Q: How can an antibody grip exposed hydrocarbon side chains while satisfying the polar groups around them? That is the problem at this site on a response regulator transcription factor from Mucilaginibacter.

Target: MGKHIVLIEDEADILDSTTLLLEHAGFRVSGFKAFTTLEEIVALQPDCFLLDENLPGISGHIMCILFKSKPPTKDIPVVLISANPAIKQMAAIGEADAYVGKPFEIRELIDVLTRVMV

Starting antibody Fv: VH: QVQLQQSGPRLVRPSQTLSLTCAISGDSSSTDYAFWSWIRQSPSRGLEWLGRTILQLPGADDYAVSVKSRITVNPDTSRNQFTLQLNSVTPEDTALYYCARNLQTDEEPIPYFAYWGQGTLVTVSS VL: QSALTQPASVSGSPGQSITISCTGTSSNIGRYDFVSWYQQHPDKAPKVLLYEVSKRPSGVSSRFSGSKSGNTASLTISGLQAEDQADYHCSSKASGGQQVFGGGTKLTVL

Co-folded model of the target and the binder:
Amino acid sequence: MGKHIVLIEDEADILDSTTLLLEHAGFRVSGFKAFTTLEEIVALQPDCFLLDENLPGISGHIMCILFKSKPPTKDIPVVLISANPAIKQMAAIGEADAYVGKPFEIRELIDVLTRVMV
Amino acid sequence: QVQLQQSGPRLVRPSQTLSLTCAISGDSSSTDYAFWSWIRQSPSRGLEWLGRTILQLPGADDYAVSVKSRITVNPDTSRNQFTLQLNSVTPEDTALYYCARNLQTDEEPIPYFAYWGQGTLVTVSS
Amino acid sequence: QSALTQPASVSGSPGQSITISCTGTSSNIGRYDFVSWYQQHPDKAPKVLLYEVSKRPSGVSSRFSGSKSGNTASLTISGLQAEDQADYHCSSKASGGQQVFGGGTKLTVL
Repeated sequence: MGKHIVLIEDEADILDSTTLLLEHAGFRVSGFKAFTTLEEIVALQPDCFLLDENLPGISGHIMCILFKSKPPTKDIPVVLISANPAIKQMAAIGEADAYVGKPFEIRELIDVLTRVMV
Repeated sequence: QVQLQQSGPRLVRPSQTLSLTCAISGDSSSTDYAFWSWIRQSPSRGLEWLGRTILQLPGADDYAVSVKSRITVNPDTSRNQFTLQLNSVTPEDTALYYCARNLQTDEEPIPYFAYWGQGTLVTVSS
Repeated sequence: QSALTQPASVSGSPGQSITISCTGTSSNIGRYDFVSWYQQHPDKAPKVLLYEVSKRPSGVSSRFSGSKSGNTASLTISGLQAEDQADYHCSSKASGGQQVFGGGTKLTVL
């Protein structure tokens, strides 16, 4: 049974290509262009969040703070993706479990996701 | 320049709720994701972080484990202030209470306390 | 007990260098590069001296420097002055959304 990734990425081409590559690697992926509601996300029973840092209305590391503050999601791993050189500091502020710098190779992303979901 | 002005009672009876307010002025940056904290100081315990709120994310608050069951930190964006409520106080809650705000860049809060209120000494006694 | 361990007091003479230690664990100082230091004069609120281990805010003297190794952070004050007599507090981010402080160090300038 494949692990379930909730991916939030506002760039449609990146969202679609990342989804396909992760599905080929054996993950189940639910993709979103923006944050919906916590209730909708919890209903998906995710095993991991994969969040772009640059999202409309809210940054990925701040969204990570939201997830880590709520009982239904606080124990679910979060991985941030960003081209920003300060991604390590952003991930620490948000209490993210890991981060991946842009540009990335899909193998790097898969290795990180596998590591945080052990 | 960010300025924090505290107000609230100096004497609270045991079992009651301690309530303090911190009014914010001089903040010209985006403060939607700033961390607004309460910290207290006593001779026996030193400085003790109590908790924080994020103005745009009410409900994404964090609290110190030692007070988590009794504390609420509430933002009030309409009045540019935030409050501390500490329930069921005992004499051990007697302390000098500070509000504080992190340093914030355009894109991220930095988790340290750059701005402090003037302090409010609260005595919990019959 | 404080989450971070500092010496209760240190002393030095004007012009000397002194170092104040702050020892934590792998869940705070050992995990994050978010150590900060505060100076507190009597009857005053703490004032930040350093953040992110070694960064100085604008207006803080270059006599204040910081470092960390493993689970221990250090504040060094060079060219000690009478005005440096104060309490010094370290703080760190900790896991689980926590912030923790040391017990404080009283610096006496002889």

A: The starting design covers helical Ile62, Ile65 and Ile93 and reaches Glu95 in a loop. Every structure and outcome here is a computed prediction, not a laboratory measurement. Numbering is sequential along each chain, and residues without a VH or VL label are the target's.

Q: Would VL Lys93Glu bind more weakly or more strongly than the start, our first template?

A: Far more weakly, the prediction says. The lysine rests against Ala92 and forms a salt bridge with Glu95, while the variant has no reliable placement. Facing one carboxylate with another probably turns attraction into repulsion.

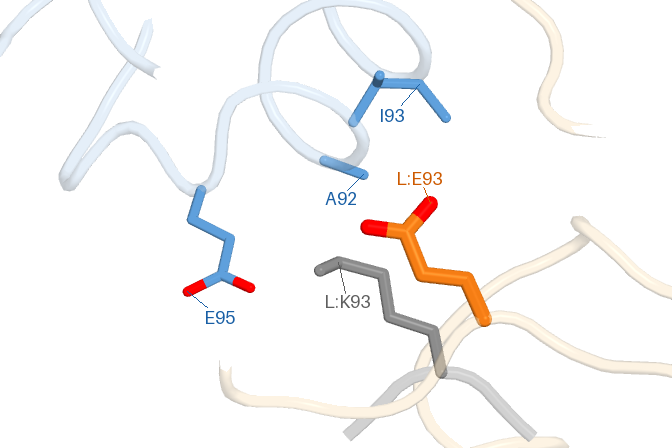
VL Lys93Glu, with the old side chain gray, the new one orange, and target Ala92, Ile93 and Glu95 blue. Throughout, dashed lines are the polar contacts of just the one model drawn; the text goes by what most predictions agree on, which may be fewer bonds.

Q: Does VH Thr105Gln hold the target more tightly?

A: Seemingly not; its predicted grip stays similar. Neither side chain at this CDR-H3 position steadily engages the target, and VL Phe34 loses its contact with Ala92. The template stays.

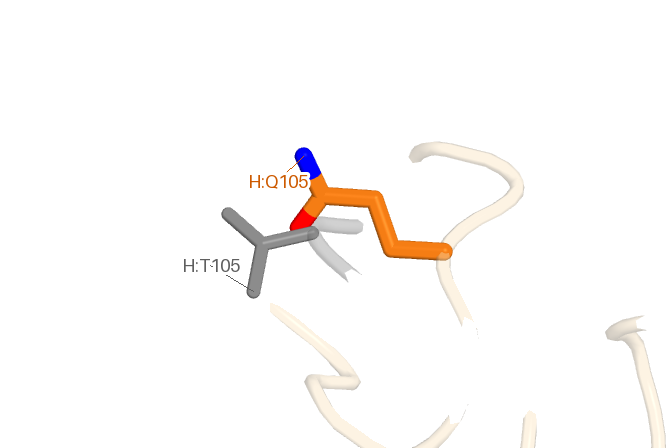
VH Thr105Gln, with no target residue close enough to draw.

Q: Gain, loss or no change from VH Gln104Leu + VH Thr105Gln + VH Asp106Asn + VL Asn28Asp?

A: A predicted gain, making this candidate the template. None of these CDR-H3 and CDR-L1 positions makes steady contact before or after, and VH Glu108 now approaches the like-charged Glu53. The contacts don't explain the gain, and no single edit can take credit.

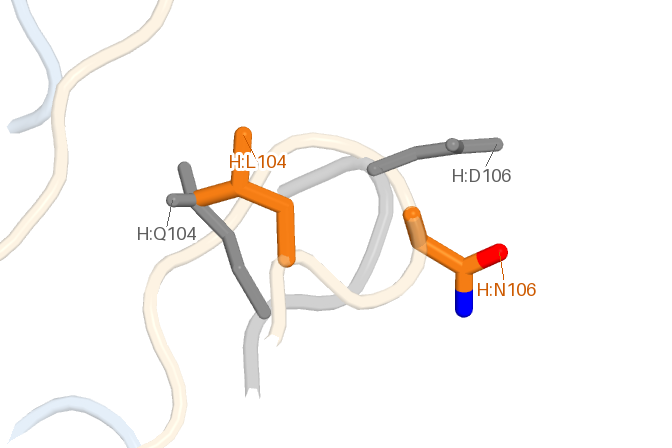
VH Gln104Leu + VH Asp106Asn, with no target residue within drawing range.

Q: Should I expect VL Lys93Ile to leave binding intact, or change it?

A: Expect a large change for the worse. No dependable bound arrangement emerges. Isoleucine cannot pair with Glu95 as lysine does, so losing the salt bridge appears costly even without repulsion.

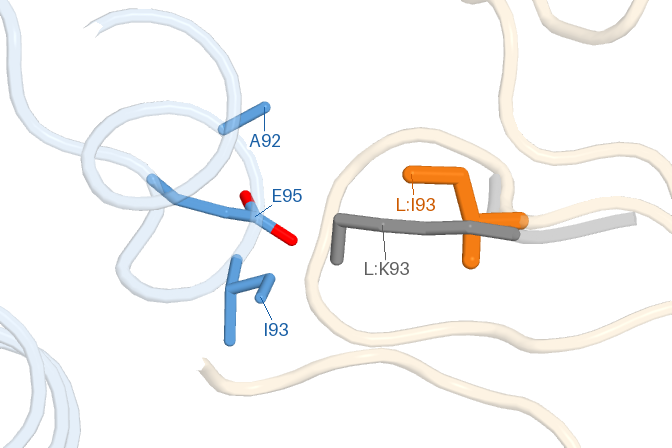
VL Lys93Ile laid onto the template's pose, with target Ala92, Ile93 and Glu95.

Q: Evaluate VH Phe35Met + VH Ile54Met + VH Gly59Asp + VH Pro109Leu: better binder, worse binder, or equivalent?

A: A far worse binder, as modelled. In the template, VH Phe35 meets Ile65 and Ile93, VH Ile54 meets Ile65, VH Pro109 meets Ile62, and VH Gly59 grazes Ser69 and Lys70. The candidate's placement is uncertain. Disturbed hydrophobic packing is plausible, but no one edit can be blamed.

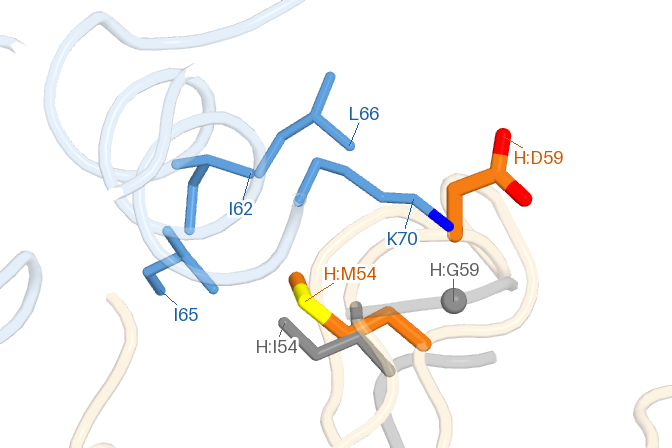
VH Gly59Asp + VH Ile54Met, with target Ile62, Ile65, Leu66 and Lys70.

Q: Would VH Phe35Met + VH Arg52Phe + VL Phe34Gln + VL Lys93Arg bind more weakly or more strongly?

A: Much weaker binding is predicted, with no convincing docked position. The edits remove both rings lying against Ile93, replace an arginine skimming Ile65, and change Glu95's partner. Keeping that partner positive is apparently insufficient in this combination.

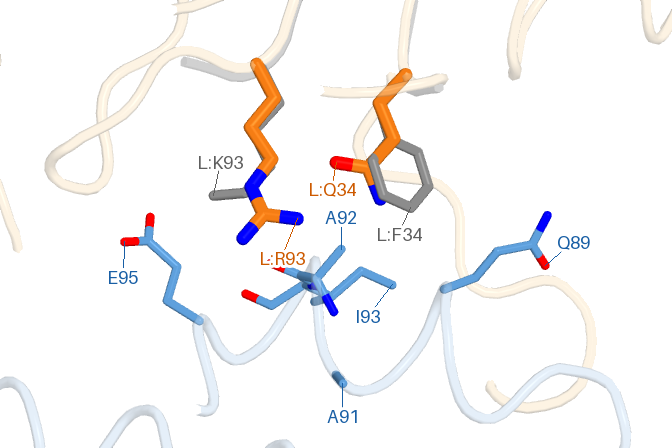
VL Lys93Arg + VL Phe34Gln laid onto the template's pose, with target Gln89, Ala92, Ile93 and Glu95.

Q: Does VH Asn102Ile hold on more tightly?

A: Seemingly yes, by prediction, and it becomes the template. Neither residue steadily touches the target, but nearby VH Leu104 gains a backbone hydrogen bond to His61 and settles against Ile62 and Ile65. VH Glu108 leaves Glu53, while VH Phe35 releases Ile93 and VH Pro109 releases Ile62. The isoleucine may act indirectly by reshaping CDR-H3.

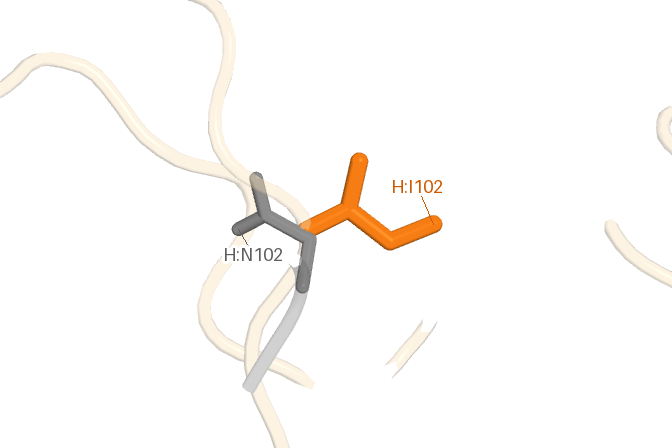
VH Asn102Ile, with no target residue near enough to show.

Q: Gain, loss or no change from VH Arg52Val?

A: A large computed loss. This CDR-H2 arginine only brushes Ile65, yet the valine variant cannot be placed reliably. So light a contact explains little; perhaps the long side chain supports the surrounding loops.

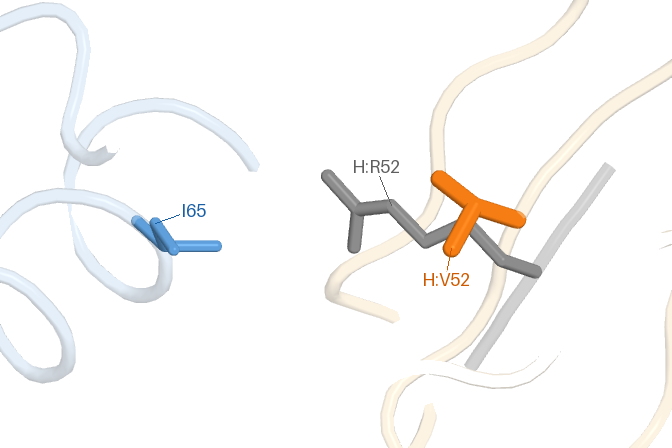
VH Arg52Val, with target Ile65.

Q: Should I expect VH Pro111Phe to leave binding intact, or change it?

A: Expect a change for the better, giving a new template. By this stage the proline has no steady contact, whereas phenylalanine reaches Ile93, plausibly burying more hydrocarbon. VH Pro58 gains a backbone hydrogen bond to Lys70, and VH Pro109 trades Met90 for Gln89. VH Tyr33 loses its hydrogen bond to Gly57, and VH Leu104 leaves Ile65.

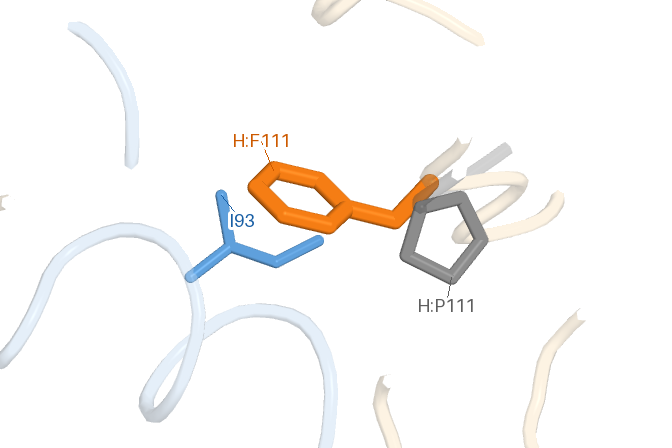
VH Pro111Phe, with target Ile93.

Q: Evaluate VL Phe34Tyr: better, worse, or equivalent?

A: Far worse in predicted binding. This CDR-L1 phenylalanine lies against Gln89 and Ile93; tyrosine keeps Ile93 and hydrogen-bonds to Gln89's backbone. VH Leu104 regains Ile65, but VL Tyr32 loses Ala92 and VH Pro58 loses Lys70. Accommodating the hydroxyl may cost more than its bond repays.

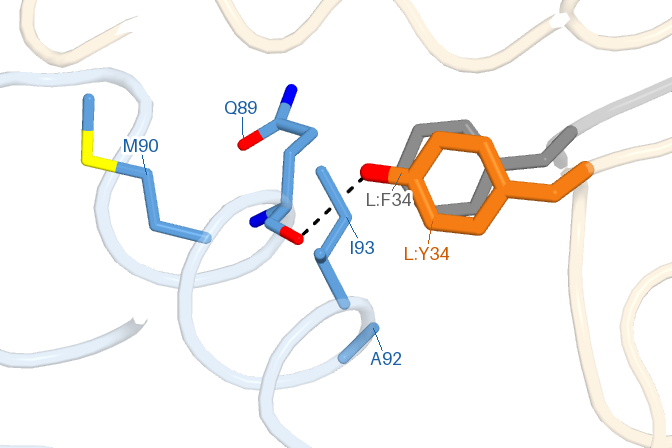
VL Phe34Tyr, with target Gln89, Met90, Ala92 and Ile93.

Q: Would VH Tyr33Phe bind more weakly or more strongly?

A: Probably neither; the predictions are roughly equal, so the template stays. Both rings cover Ile58 and Ile62 from CDR-H1, suggesting the hydroxyl is dispensable here.

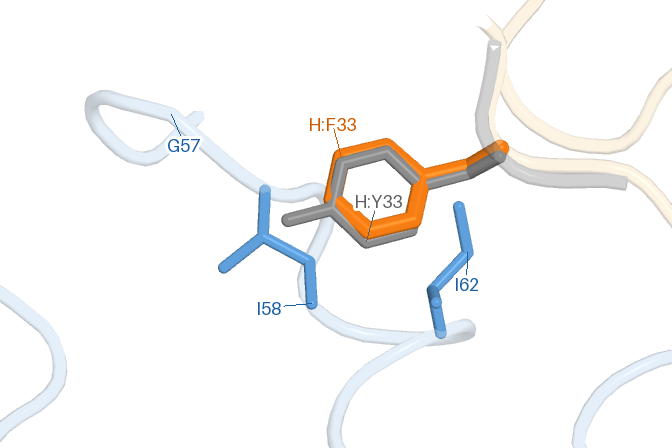
VH Tyr33Phe, with target Gly57, Ile58 and Ile62.

Q: Does VL Tyr32Asp grip more tightly?

A: Seemingly not; its modelled grip loosens. The ring rests on Ala92, which aspartate hardly reaches. New polar contacts appear, including a salt bridge from VL Arg31 to Glu95, but VH Leu57 loses Leu66 and VH Pro58 loses Lys70. The additions apparently fail to offset the losses.

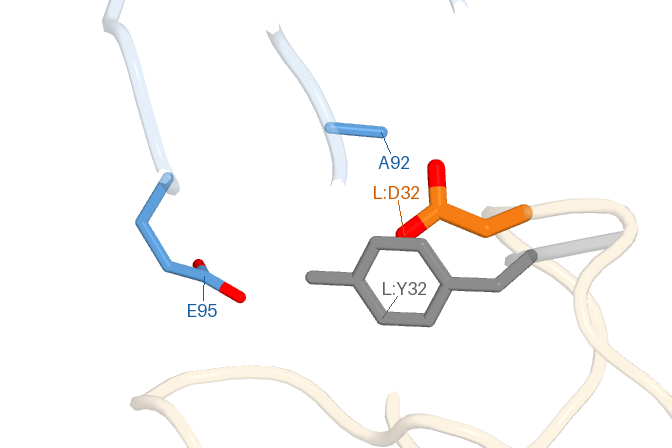
VL Tyr32Asp, with target Ala92 and Glu95.

Q: Gain, loss or no change from VH Tyr33Asn + VH Gly59Pro + VH Glu107Asp + VL Glu52Asp?

A: A large predicted loss. VH Asn33 keeps Ile62 but drops Ile58, VH Asp107 lacks the earlier backbone hydrogen bond to Asn84, and VL Asp52 loses a faint touch on Gln89. VH Pro59 takes over the Lys70 bond from VH Pro58. Shorter side chains may fit less well, but their effects cannot be separated.

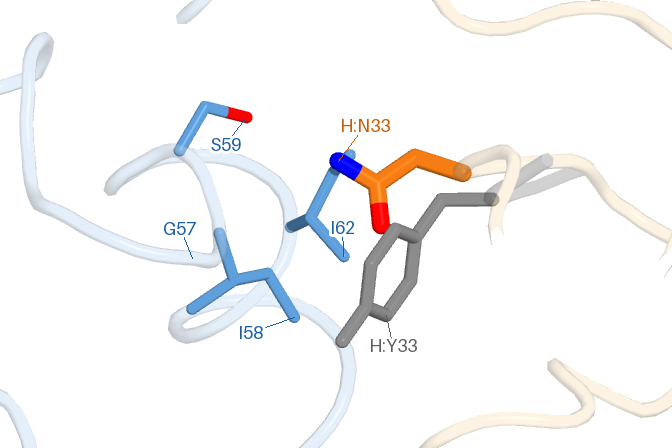
VH Tyr33Asn, with target Gly57, Ile58, Ser59 and Ile62.

Q: Should I expect VH Gln105Ile to leave binding intact, or change it?

A: Expect a change for the worse. The glutamine now hydrogen-bonds to Ser59's backbone and nestles against Ser59 and Ile62. Isoleucine has no amide and merely grazes His61 and Met90. Glutamine made little difference in the starting design, so its value probably depends on the surrounding loop.

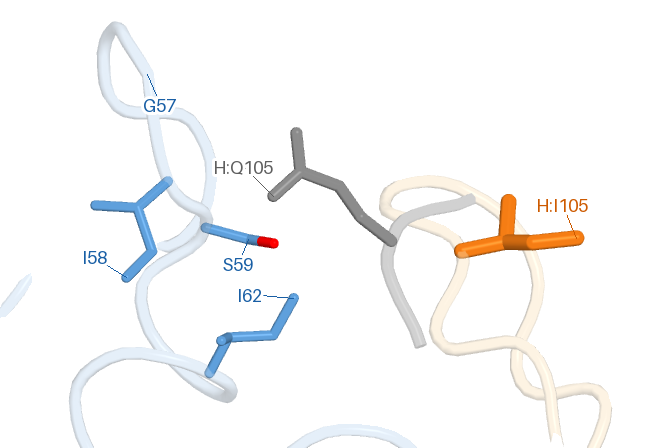
VH Gln105Ile, with target Gly57, Ile58, Ser59 and Ile62.

Q: Evaluate VH Leu104Gln + VH Gln105Thr + VH Pro109Ile + VL Gly96Arg: better, worse, or equivalent?

A: A far worse binder, as computed. VH Gln104 hydrogen-bonds to His61 but lacks leucine's contact with Ile62, VH Thr105 disengages, and VL Arg96 loses glycine's backbone bond to Glu95. VH Ile109 keeps Gln89 and exchanges Ala86 for Met90 and Ile93. Added hydrophobic contact seemingly cannot rescue the combination.

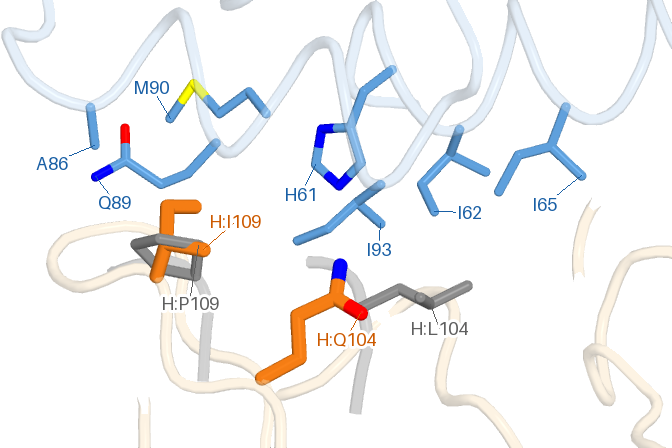
VH Pro109Ile + VH Leu104Gln, with target His61, Ile62, Ile65, Ala86, Gln89, Met90 and Ile93.

Q: Would VL Phe34Ser bind more weakly or more strongly?

A: Far more weakly, by prediction. The variant finds no trustworthy placement, and serine is probably too small and polar to cover Gln89 and Ile93. Alongside the tyrosine result, this suggests a close fit for phenylalanine.

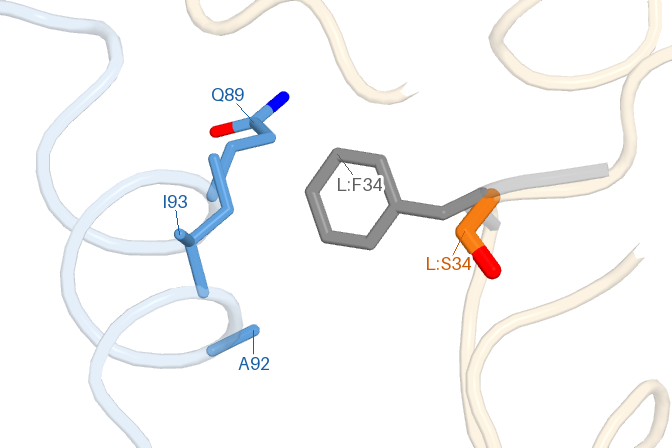
VL Phe34Ser laid onto the template's pose, with target Gln89, Ala92 and Ile93.

Q: Does VH Asp61Tyr hold on more tightly?

A: Seemingly not; its predicted grip is similar, and the template stays. Either residue just skims Ser69 from CDR-H2, suggesting a tolerant edge position, although VH Pro58 loses its bond to Lys70.

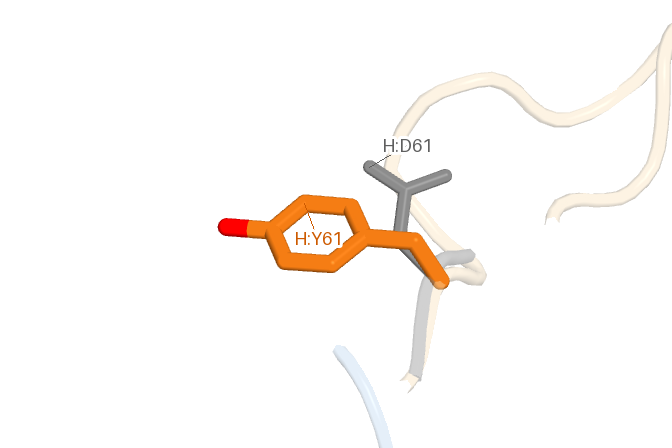
VH Asp61Tyr, with no target residue close enough to draw.

Q: Which design comes out best overall?

A: The one carrying VH Asn102Ile + VH Gln104Leu + VH Thr105Gln + VH Asp106Asn + VH Pro111Phe + VL Asn28Asp. It is predicted to bind far better than the start, with a confidently modelled interface.

Its sequence: VH: QVQLQQSGPRLVRPSQTLSLTCAISGDSSSTDYAFWSWIRQSPSRGLEWLGRTILQLPGADDYAVSVKSRITVNPDTSRNQFTLQLNSVTPEDTALYYCARILLQNEEPIFYFAYWGQGTLVTVSS VL: QSALTQPASVSGSPGQSITISCTGTSSDIGRYDFVSWYQQHPDKAPKVLLYEVSKRPSGVSSRFSGSKSGNTASLTISGLQAEDQADYHCSSKASGGQQVFGGGTKLTVL

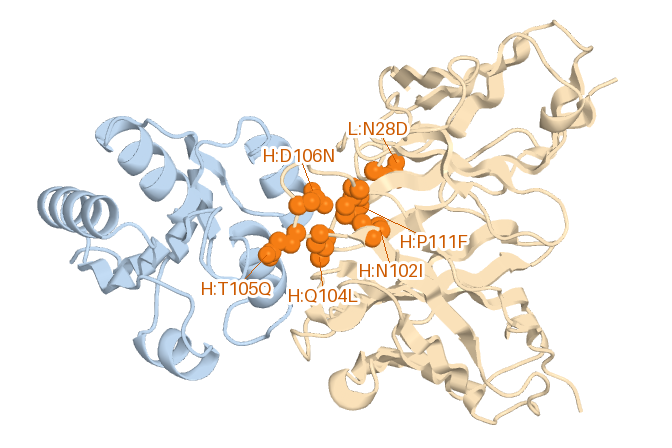
The whole final complex, with the target pale blue, the binder pale orange, and side chains that differ from the start as orange spheres.

Q: What does this target want from a binder?

A: The predictions favor nonpolar cover for its isoleucines: an aromatic ring at VH position 33 over Ile58 and Ile62, VH Leu104 on Ile62, VH Phe35 on Ile65, and VH Phe111 with VL Phe34 on Ile93. VL Tyr32 covers neighboring Ala92. Of these, VH Phe35 and VH Leu104 are varied only in combinations, so their individual importance is less certain.

Around that patch, they favor VL Lys93 pairing with Glu95, backbone bonds from VL Gly96 and VL Gly97 to the same residue, and the amide of VH Gln105 reaching Ser59. VH Ile102 and VH Arg52 are preferred despite little direct contact.

They argue against an acidic or nonpolar replacement for VL Lys93, swapping contact rings for small polar residues, adding a hydroxyl to VL Phe34, and trading the amide of VH Gln105 for hydrocarbon.